The target is the gliding motility-associated lipoprotein GldH from Porphyromonas.

Target sequence: MRRIPRQVHRLLLLLLFLTLAMGCRGAREEGTYYAFQELTDGVWKQNMAVRFQLLFTSRASLHQIQIALRMDNRMEQMNLSLKAELQRNGYTYYTDTLRFHLADQPERWLRPGVLFHEYQAGLARALKMPYTGLFELRLTTLDERPLTGITAVGLRMKERP

Starting minibinder sequence: GEKARLKRYLRQLDDETLEVKFAAGREAVARGEVPPERYGKQAIVIHFIYNILHGRAEARGDERTMRTLSRQHEASLSRLAPLIQAAEEAAQ

Computed backbone of the complex, before any changes:
């Protein structure tokens, strides 16, 4: 009459199968690195650098680097700009200005697994490093006022042969 | 190569084993117990384990774990970076 444990087990097995299938599809592509950093109180002050330590393991490889921004509902600007500097020992090996168009993107940052896809700007398409090892990427805002509503900054680096 | 074999080996390990190795590697950095000749390899091992664990957390939608791993990884590499730099300068 009551309780059909076999039906519950079958549902659990189906959920497990679906989870395994989704997991296989979500495997991280070879040579891809992700990192992100949360900003305290969702504010990026003008004198604050967001820093990523990037490990380069090959001089022969070309690297694609993308920066992503997570926003909340406080962001008022439709555009912003960042200065990016890739540094080691106080020497800058690469610099660029990143421009972001923010329309239609803030809500996507609140969804699991969508850290780098909605507000992306390419720092480099095919960066080749003179040395292997650790370099520091420094990101600073070029806006005249503190940026409110940026809750996280993400980085994706993909190594290409 | 040696790095490719290491990466393949680590990818075969489950999360629990990788988390133990990740913690041990990070703790050695924090305590200053890594000898200078191993700074580079320490960074590579920490980076590989991080990338595997973070990718698995991403695949299951576990943002809390992803945030924790990112903080832990960045803290360790930030400590190693100046040490690697100093060791490279001393070798000149």
């Amino acid at each position: 009459m009551r309780r059909i444990p076999r039906q519950v087990h079958r549902l659990l097995l189906l959920l497990l199968f679906l989870t395994l299938a989704m997991g296989c599809r979500g495997a991280r592509e070879e040579g891809t690195y992700y990192a992100f950093q949360e900003l305290t109180d969702g504010v990026w002050k003008q004198n604050m650098a967001v820093r990523f330590q990037l490990l380069f393991t090959s001089r022969a490889s070309l690297h694609q680097i993308q920066i992503a921004l997570r926003m909340d509902n406080r962001m008022e600007q439709m555009n912003l700009s960042l200065k990016a500097e890739l540094q080691r020992n106080g020497y800058t090996y690469y610099t660029d200005t990143l421009r972001f168009h923010l329309a239609d993107q803030p809500e996507r940052w609140l969804r699991p697994g969508v850290l780098f896809h909605e507000y992306q700007a390419g720092l480099a398409r095919a960066l080749k490093m003179p040395y292997t090892g650790l370099f520091e990427l420094r990101l600073t805002t070029l806006d005249e006022r503190p940026l409110t509503g940026i809750t996280a900054v993400g980085l994706r680096m993909k190594e290409r042969p | 190569g040696e790095k490719a074999r290491l990466k393949r080996y680590l990818r075969q390990l489950d999360d629990e084993t990788l988390e133990v190795k990740f913690a041990a590697g990070r703790e050695a950095v924090a305590r200053g117990e890594v000898p200078p000749e191993r700074y580079g390899k320490q960074a590579i091992v920490i980076h590989f384990i991080y990338n595997i664990l973070h990718g698995r957390a991403e695949a299951r939608g576990d943002e809390r774990t992803m945030r924790t791993l990112s903080r832990q990884h960045e803290a360790s590499l930030s400590r190693l970076a100046p040490l690697i730099q100093a060791a490279e300068e001393a070798a000149q």

All structures and effects on binding described here are computational predictions, not measurements.

## Candidate 1

Q: How does the starting binder, the current lead for now, respond to His54→Ile/Arg67→Asn?

A: The pair is predicted to be harmful. On helix 3, Ile54 still rests against target Tyr34 but cannot make histidine's hydrogen bond to target Arg28. On helix 4, Asn67 trades a salt bridge to target Glu38 for a hydrogen bond. Binder Lys7 and Glu58 also lose their salt bridges to the target's Glu30 and Arg28, so a looser hold on that loop may be responsible.

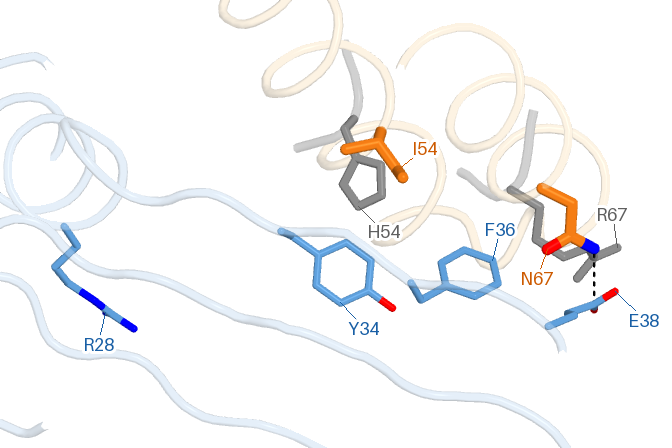
His54→Ile/Arg67→Asn near target Arg28, Tyr34, Phe36 and Glu38, with old side chains gray, new ones orange and target residues blue. The close-ups each come from a single predicted structure, whose polar contacts are dashed; the discussion ignores those that don't recur across predictions.

## Candidate 2

Q: What follows from Glu63→Ile/Glu88→Ile, both on helix 4?

A: This is predicted to be strongly deleterious, and the binder can no longer be placed reliably. In the current lead, these glutamates form salt bridges with target Arg70 and Arg88, respectively. Isoleucine offers an arginine neither charge nor hydrogen bonds, a plausible reason for the result.

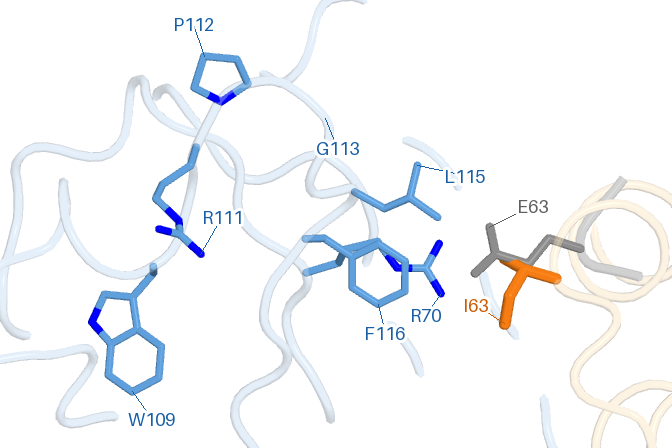
Glu63→Ile, with target Arg70, Trp109, Arg111 and Phe116 among the residues drawn.

## Candidate 3

Q: What about Tyr50→Phe in helix 3, together with Gly61→Pro in the following loop?

A: The combination is predicted to be harmful. Phe50 lies against target Tyr33 and Tyr34 but lacks the hydroxyl for tyrosine's hydrogen bond to the Tyr34 backbone. Position 61 has no lasting contact either way, though proline could constrain the loop. Binder Asn51, His54 and Glu58 all lose their polar links to target Arg28.

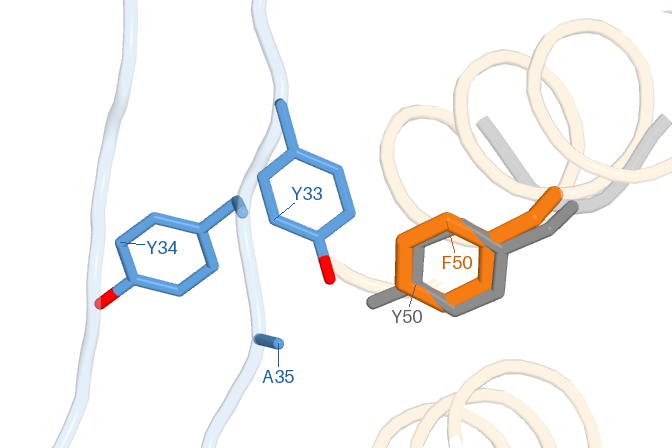
Tyr50→Phe beside target Tyr33, Tyr34 and Ala35.

## Candidate 4

Q: How does Gly55→Ala/Gln85→Met fare?

A: It is predicted to be very harmful. Gly55 on helix 3 only grazes target Arg28, whereas alanine presses against Arg28 and Glu29. Met85 on helix 4 keeps glutamine's contact with target Asn89. Binder Lys7, Glu58 and Glu63 lose their salt bridges, perhaps because even an added methyl group crowds the target loop.

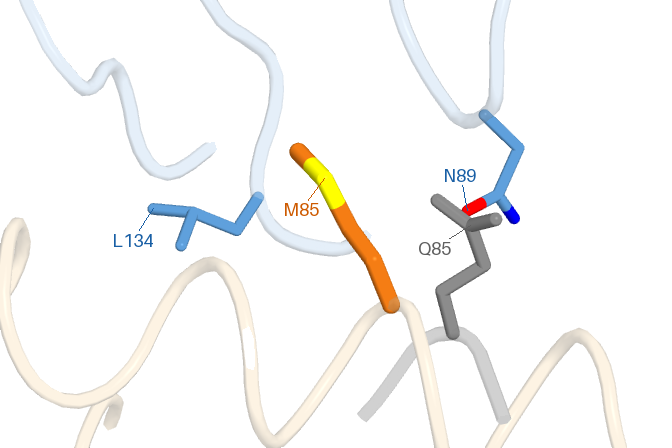
Gln85→Met near target Asn89 and Leu134.

## Candidate 5

Q: What is the effect of Arg11→His/Ser70→Arg?

A: The effect is predicted to be severely deleterious, leaving no dependable model of the complex. Binder Arg11, on helix 1, normally pairs with target Glu30, which the shorter, mostly uncharged histidine would do poorly. Binder Ser70, on helix 4, sits against target Phe36, where arginine may not fit.

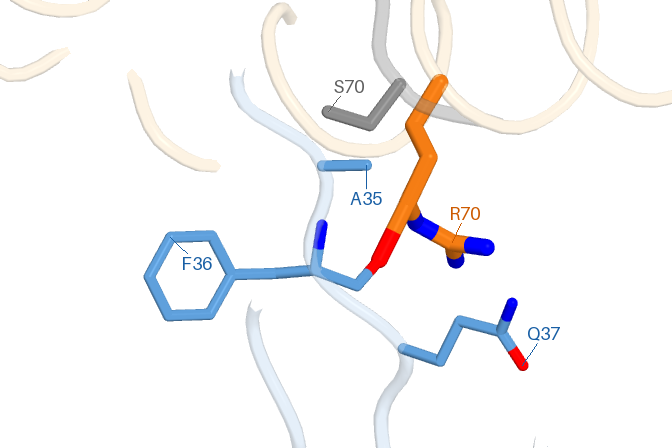
Ser70→Arg beside target Ala35, Phe36 and Gln37.

## Candidate 6

Q: What happens with His54→Glu/Gln85→Glu?

A: These changes are predicted to be highly harmful, and the binding arrangement becomes uncertain. In the current lead, His54 hydrogen-bonds to target Arg28 and lies against Tyr34, while Gln85 touches target Asn89. Glutamate might seem a natural partner for Arg28, but it gives up histidine's ring and adds negative charge near binder Glu58. Either change could be responsible.

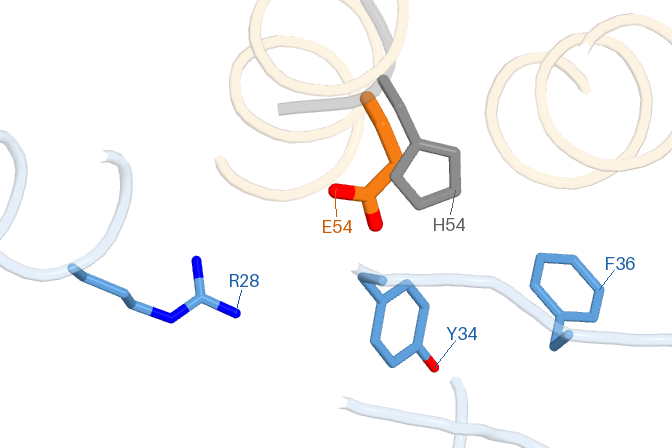
His54→Glu near target Arg28, Tyr34 and Phe36.

## Candidate 7

Q: How does the binder take Gln12→Arg/Ile84→Gln?

A: The pair is predicted to be beneficial. Position 12 on helix 1 makes no persistent target contact before or after. On helix 4, Ile84 leans on target Leu134, while glutamine only brushes Gly133 and Leu134. A polar residue may suit this edge of the site, but the contacts do not explain the gain. Both changes enter the current lead.

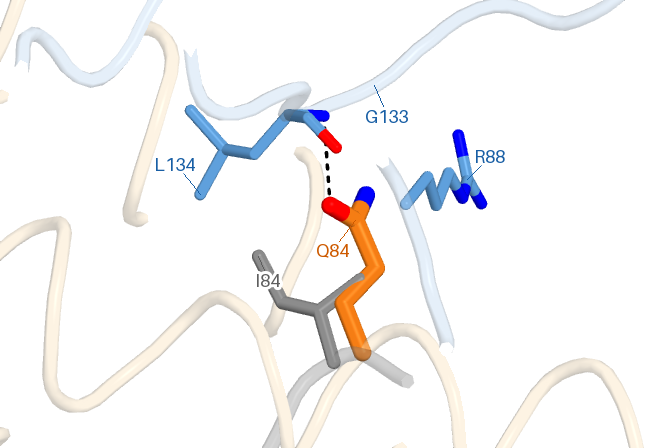
Ile84→Gln near target Arg88, Gly133 and Leu134.

## Candidate 8

Q: What comes of Asn51→Ser/Glu74→Ser?

A: The result is predicted to be deleterious. Asn51 on helix 3 hydrogen-bonds to target Arg28 and the Thr32 backbone, while Glu74 on helix 4 lies along target Phe52 and Gln53 and bonds to the Gln53 backbone. The serines, apparently too short, only skim the target. The binder moves, gaining some contacts but losing polar links to target Arg28 and Arg70.

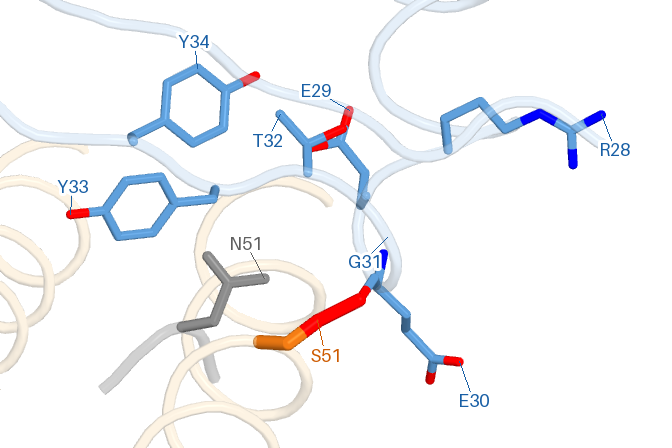
Asn51→Ser beside the target stretch from Arg28 to Tyr34.

## Candidate 9

Q: And Glu63→Ala/Leu77→Lys, both on helix 4?

A: Together they are predicted to be very harmful, with no trustworthy placement of the binder. Alanine cannot keep Glu63's salt bridge to target Arg70. Lysine puts a charge where Leu77 nestles against target Gln53 and Leu134, probably a poor fit for that partly nonpolar patch.

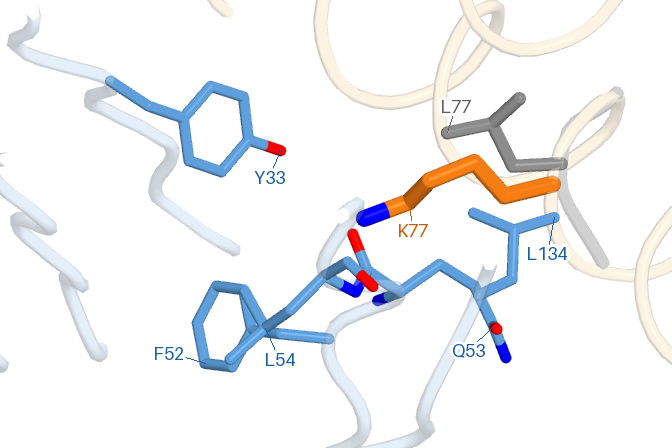
Leu77→Lys, laid onto the earlier design's pose, near target Tyr33, Phe52, Gln53 and Leu134.

## Candidate 10

Q: What does Ala59→Glu/Arg67→Met do?

A: It is predicted to be strongly beneficial. On helix 3, position 59 moves its contact from target Gly26 to Ala27. Met67 still lies against target Phe36 and Glu38, though without arginine's salt bridge. Binder His54 gains a hydrogen bond to the target's Tyr34 backbone, while Asn51 loses its hydrogen bonds.

Methionine's flexible, nonpolar chain may suit Phe36, and it removes a positive charge that lies near target Arg70 in the starting design. Asn67 also removes that charge without a gain, though, and neither change here is tested alone. Both join the current lead.

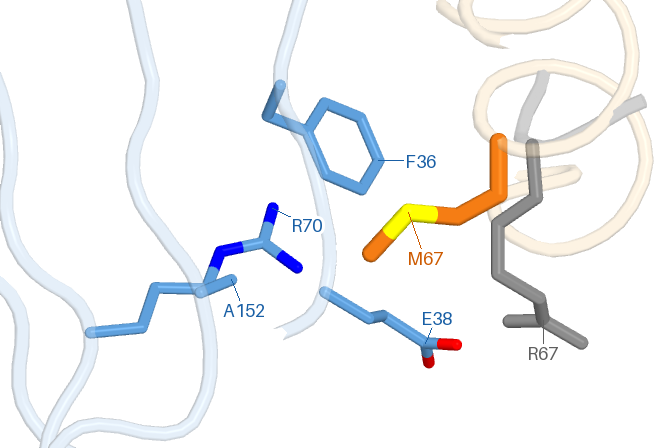
Arg67→Met near target Phe36, Glu38 and Arg70.

## Candidate 11

Q: How does His47→Val/Glu74→Gln compare with the current lead?

A: This pair is predicted to be helpful. Val47 on helix 3 keeps histidine's contacts with target Tyr33 and Leu55, offering them a compact nonpolar surface. Gln74 retains glutamate's contacts and adds a hydrogen bond to target Tyr33, plausibly because its amide both donates and accepts. Binder Lys3 and Ile44 gain contact with target Thr57 and Leu55, respectively, and Asn51 regains target Arg28, although His54 loses its new backbone bond. Both changes are carried forward.

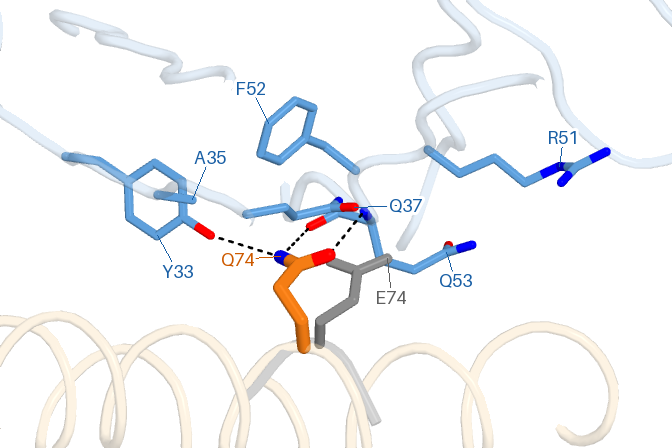
Glu74→Gln among target Tyr33, Ala35, Phe52 and Gln53.

## Candidate 12

Q: What is the outcome of Asn51→Tyr/Met67→Trp?

A: The two aromatics are predicted to be deleterious. Tyr51 lies on target Thr32 and Tyr33 and bonds to the Glu29 backbone, but gives up asparagine's hydrogen bonds to Arg28 and Thr32. Trp67 touches target Glu38 instead of Phe36. The larger rings seem to cost more useful contacts than they add.

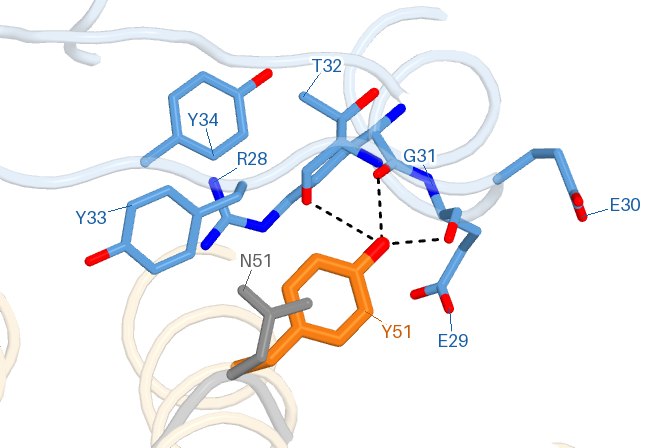
Asn51→Tyr alongside target Arg28, Glu29, Thr32 and Tyr33.

## Candidate 13

Q: Where does Tyr50→Leu/Ser70→Leu leave the binder?

A: This candidate is predicted to be markedly harmful. Leu50 has no lasting hold on the target, whereas tyrosine covers Tyr33 and Tyr34 and bonds to the Tyr34 backbone. Leu70 touches target Tyr34 and Phe36 but lacks serine's hydrogen bond to the Phe36 backbone. Binder His73 also loses its hydrogen bond to target Tyr33. Both hydroxyls probably help fasten the binder to this strand.

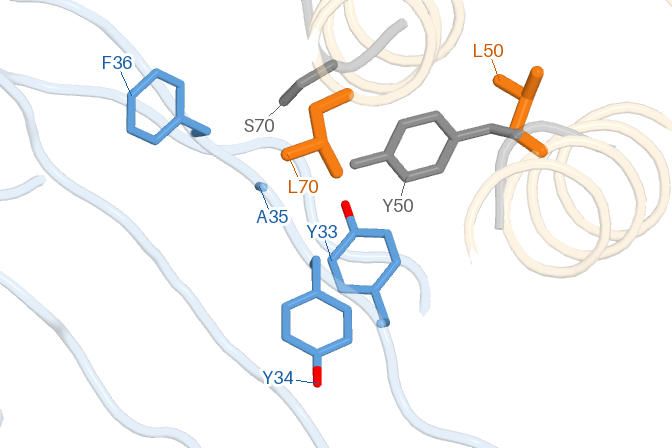
Tyr50→Leu/Ser70→Leu along the target strand from Tyr33 to Phe36.

## Candidate 14

Q: What results from His73→Tyr/Gln85→Glu on helix 4?

A: The changes are predicted to be strongly deleterious. Tyr73 stays against target Tyr33 but hydrogen-bonds to the Gln53 backbone instead of to Tyr33. Glu85 adds a bond to the backbone of target Asn89. Meanwhile, binder Val47 and Ser70 lose their packing with target Tyr33 and Phe36. The bigger ring may disturb the central fit, though Glu85, also present in candidate 6, could contribute.

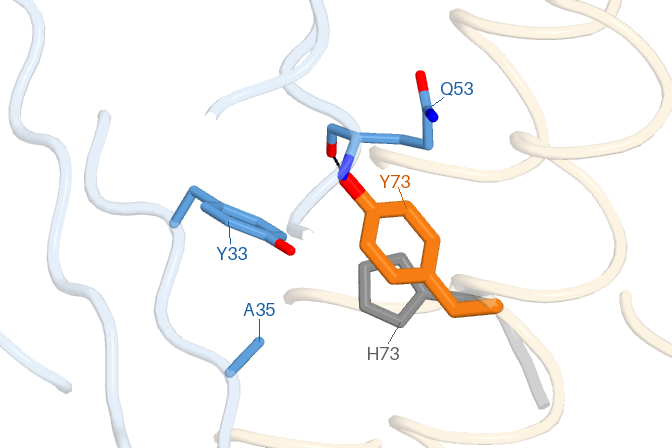
His73→Tyr near target Tyr33, Ala35 and Gln53.

## Candidate 15

Q: How do Lys3→Arg/Glu59→Tyr affect the current lead?

A: They are predicted to be neutral. Arg3 on helix 1 still touches target Thr57 but drops lysine's hydrogen bond to its backbone. Tyr59 keeps the contact Glu59 now makes with target Gly26 and extends to Arg25. These peripheral positions may be tolerant, or the effects may cancel. The current lead stays as it is.

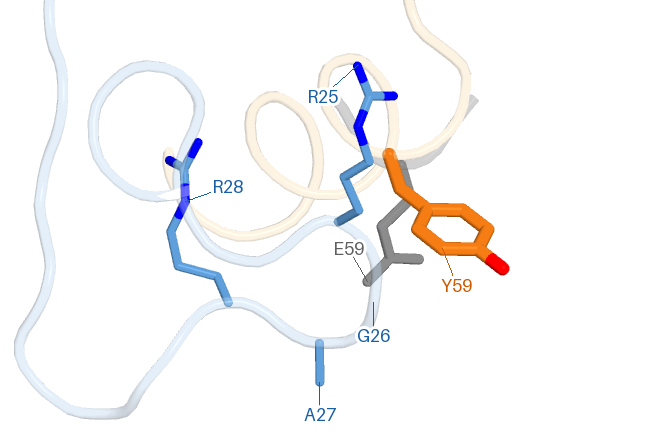
Glu59→Tyr beside target Arg25, Gly26, Ala27 and Arg28.

## The resulting design

The best design overall is candidate 11, carrying Gln12→Arg/His47→Val/Ala59→Glu/Arg67→Met/Glu74→Gln/Ile84→Gln. It is predicted to bind far better than the starting binder, and its interface is modelled with confidence.

Final sequence: GEKARLKRYLRRLDDETLEVKFAAGREAVARGEVPPERYGKQAIVIVFIYNILHGRAEERGDERTMMTLSRQHQASLSRLAPLQQAAEEAAQ

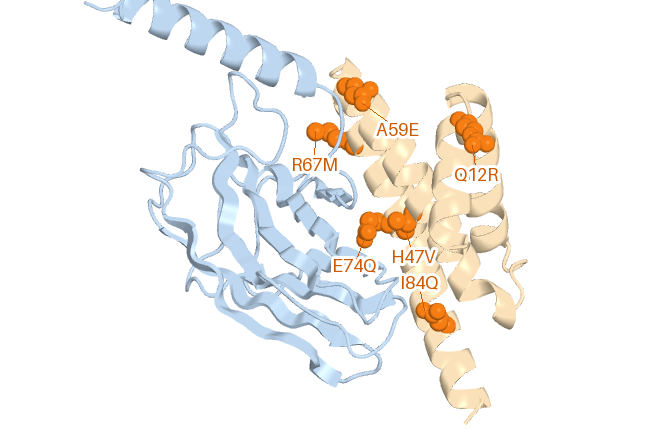
The whole final complex, with the target pale blue, the binder pale orange and side chains that differ from the start as orange spheres.

## What GldH wants from a binder

Because the changes come in pairs, preferences at single positions are inferences. The predictions favor helices 3 and 4 lying closely along the target strand from Tyr33 to Phe36. There, the binder's Tyr50 and small Ser70 supply hydroxyls for the target backbone, and His73 and Gln74 hydrogen-bond to target Tyr33, with Gln74 also reaching the Gln53 backbone.

Moderately sized nonpolar side chains are favored around this center: binder Val47 against target Tyr33 and Leu55, Met67 against Phe36, and Leu77 against Gln53 and Leu134. Toward the end of helix 4, the favored design has glutamine at positions 84 and 85.

The target's charged residues call for complementary partners. Binder Asn51, His54 and Glu58 hold target Arg28, Lys7 and Arg11 pair with target Glu30, and Glu63 and Glu88 meet target Arg70 and Arg88. The salt bridge to target Glu38 appears dispensable.

The predictions argue against removing the charge at binder position 63 or the hydroxyl at 50, enlarging positions 55, 70 or 73, and placing charge at 77 or 85. They also disfavor serine at 51 and 74 and large rings at 51 and 67. Positions 3 and 59 seem to allow more freedom.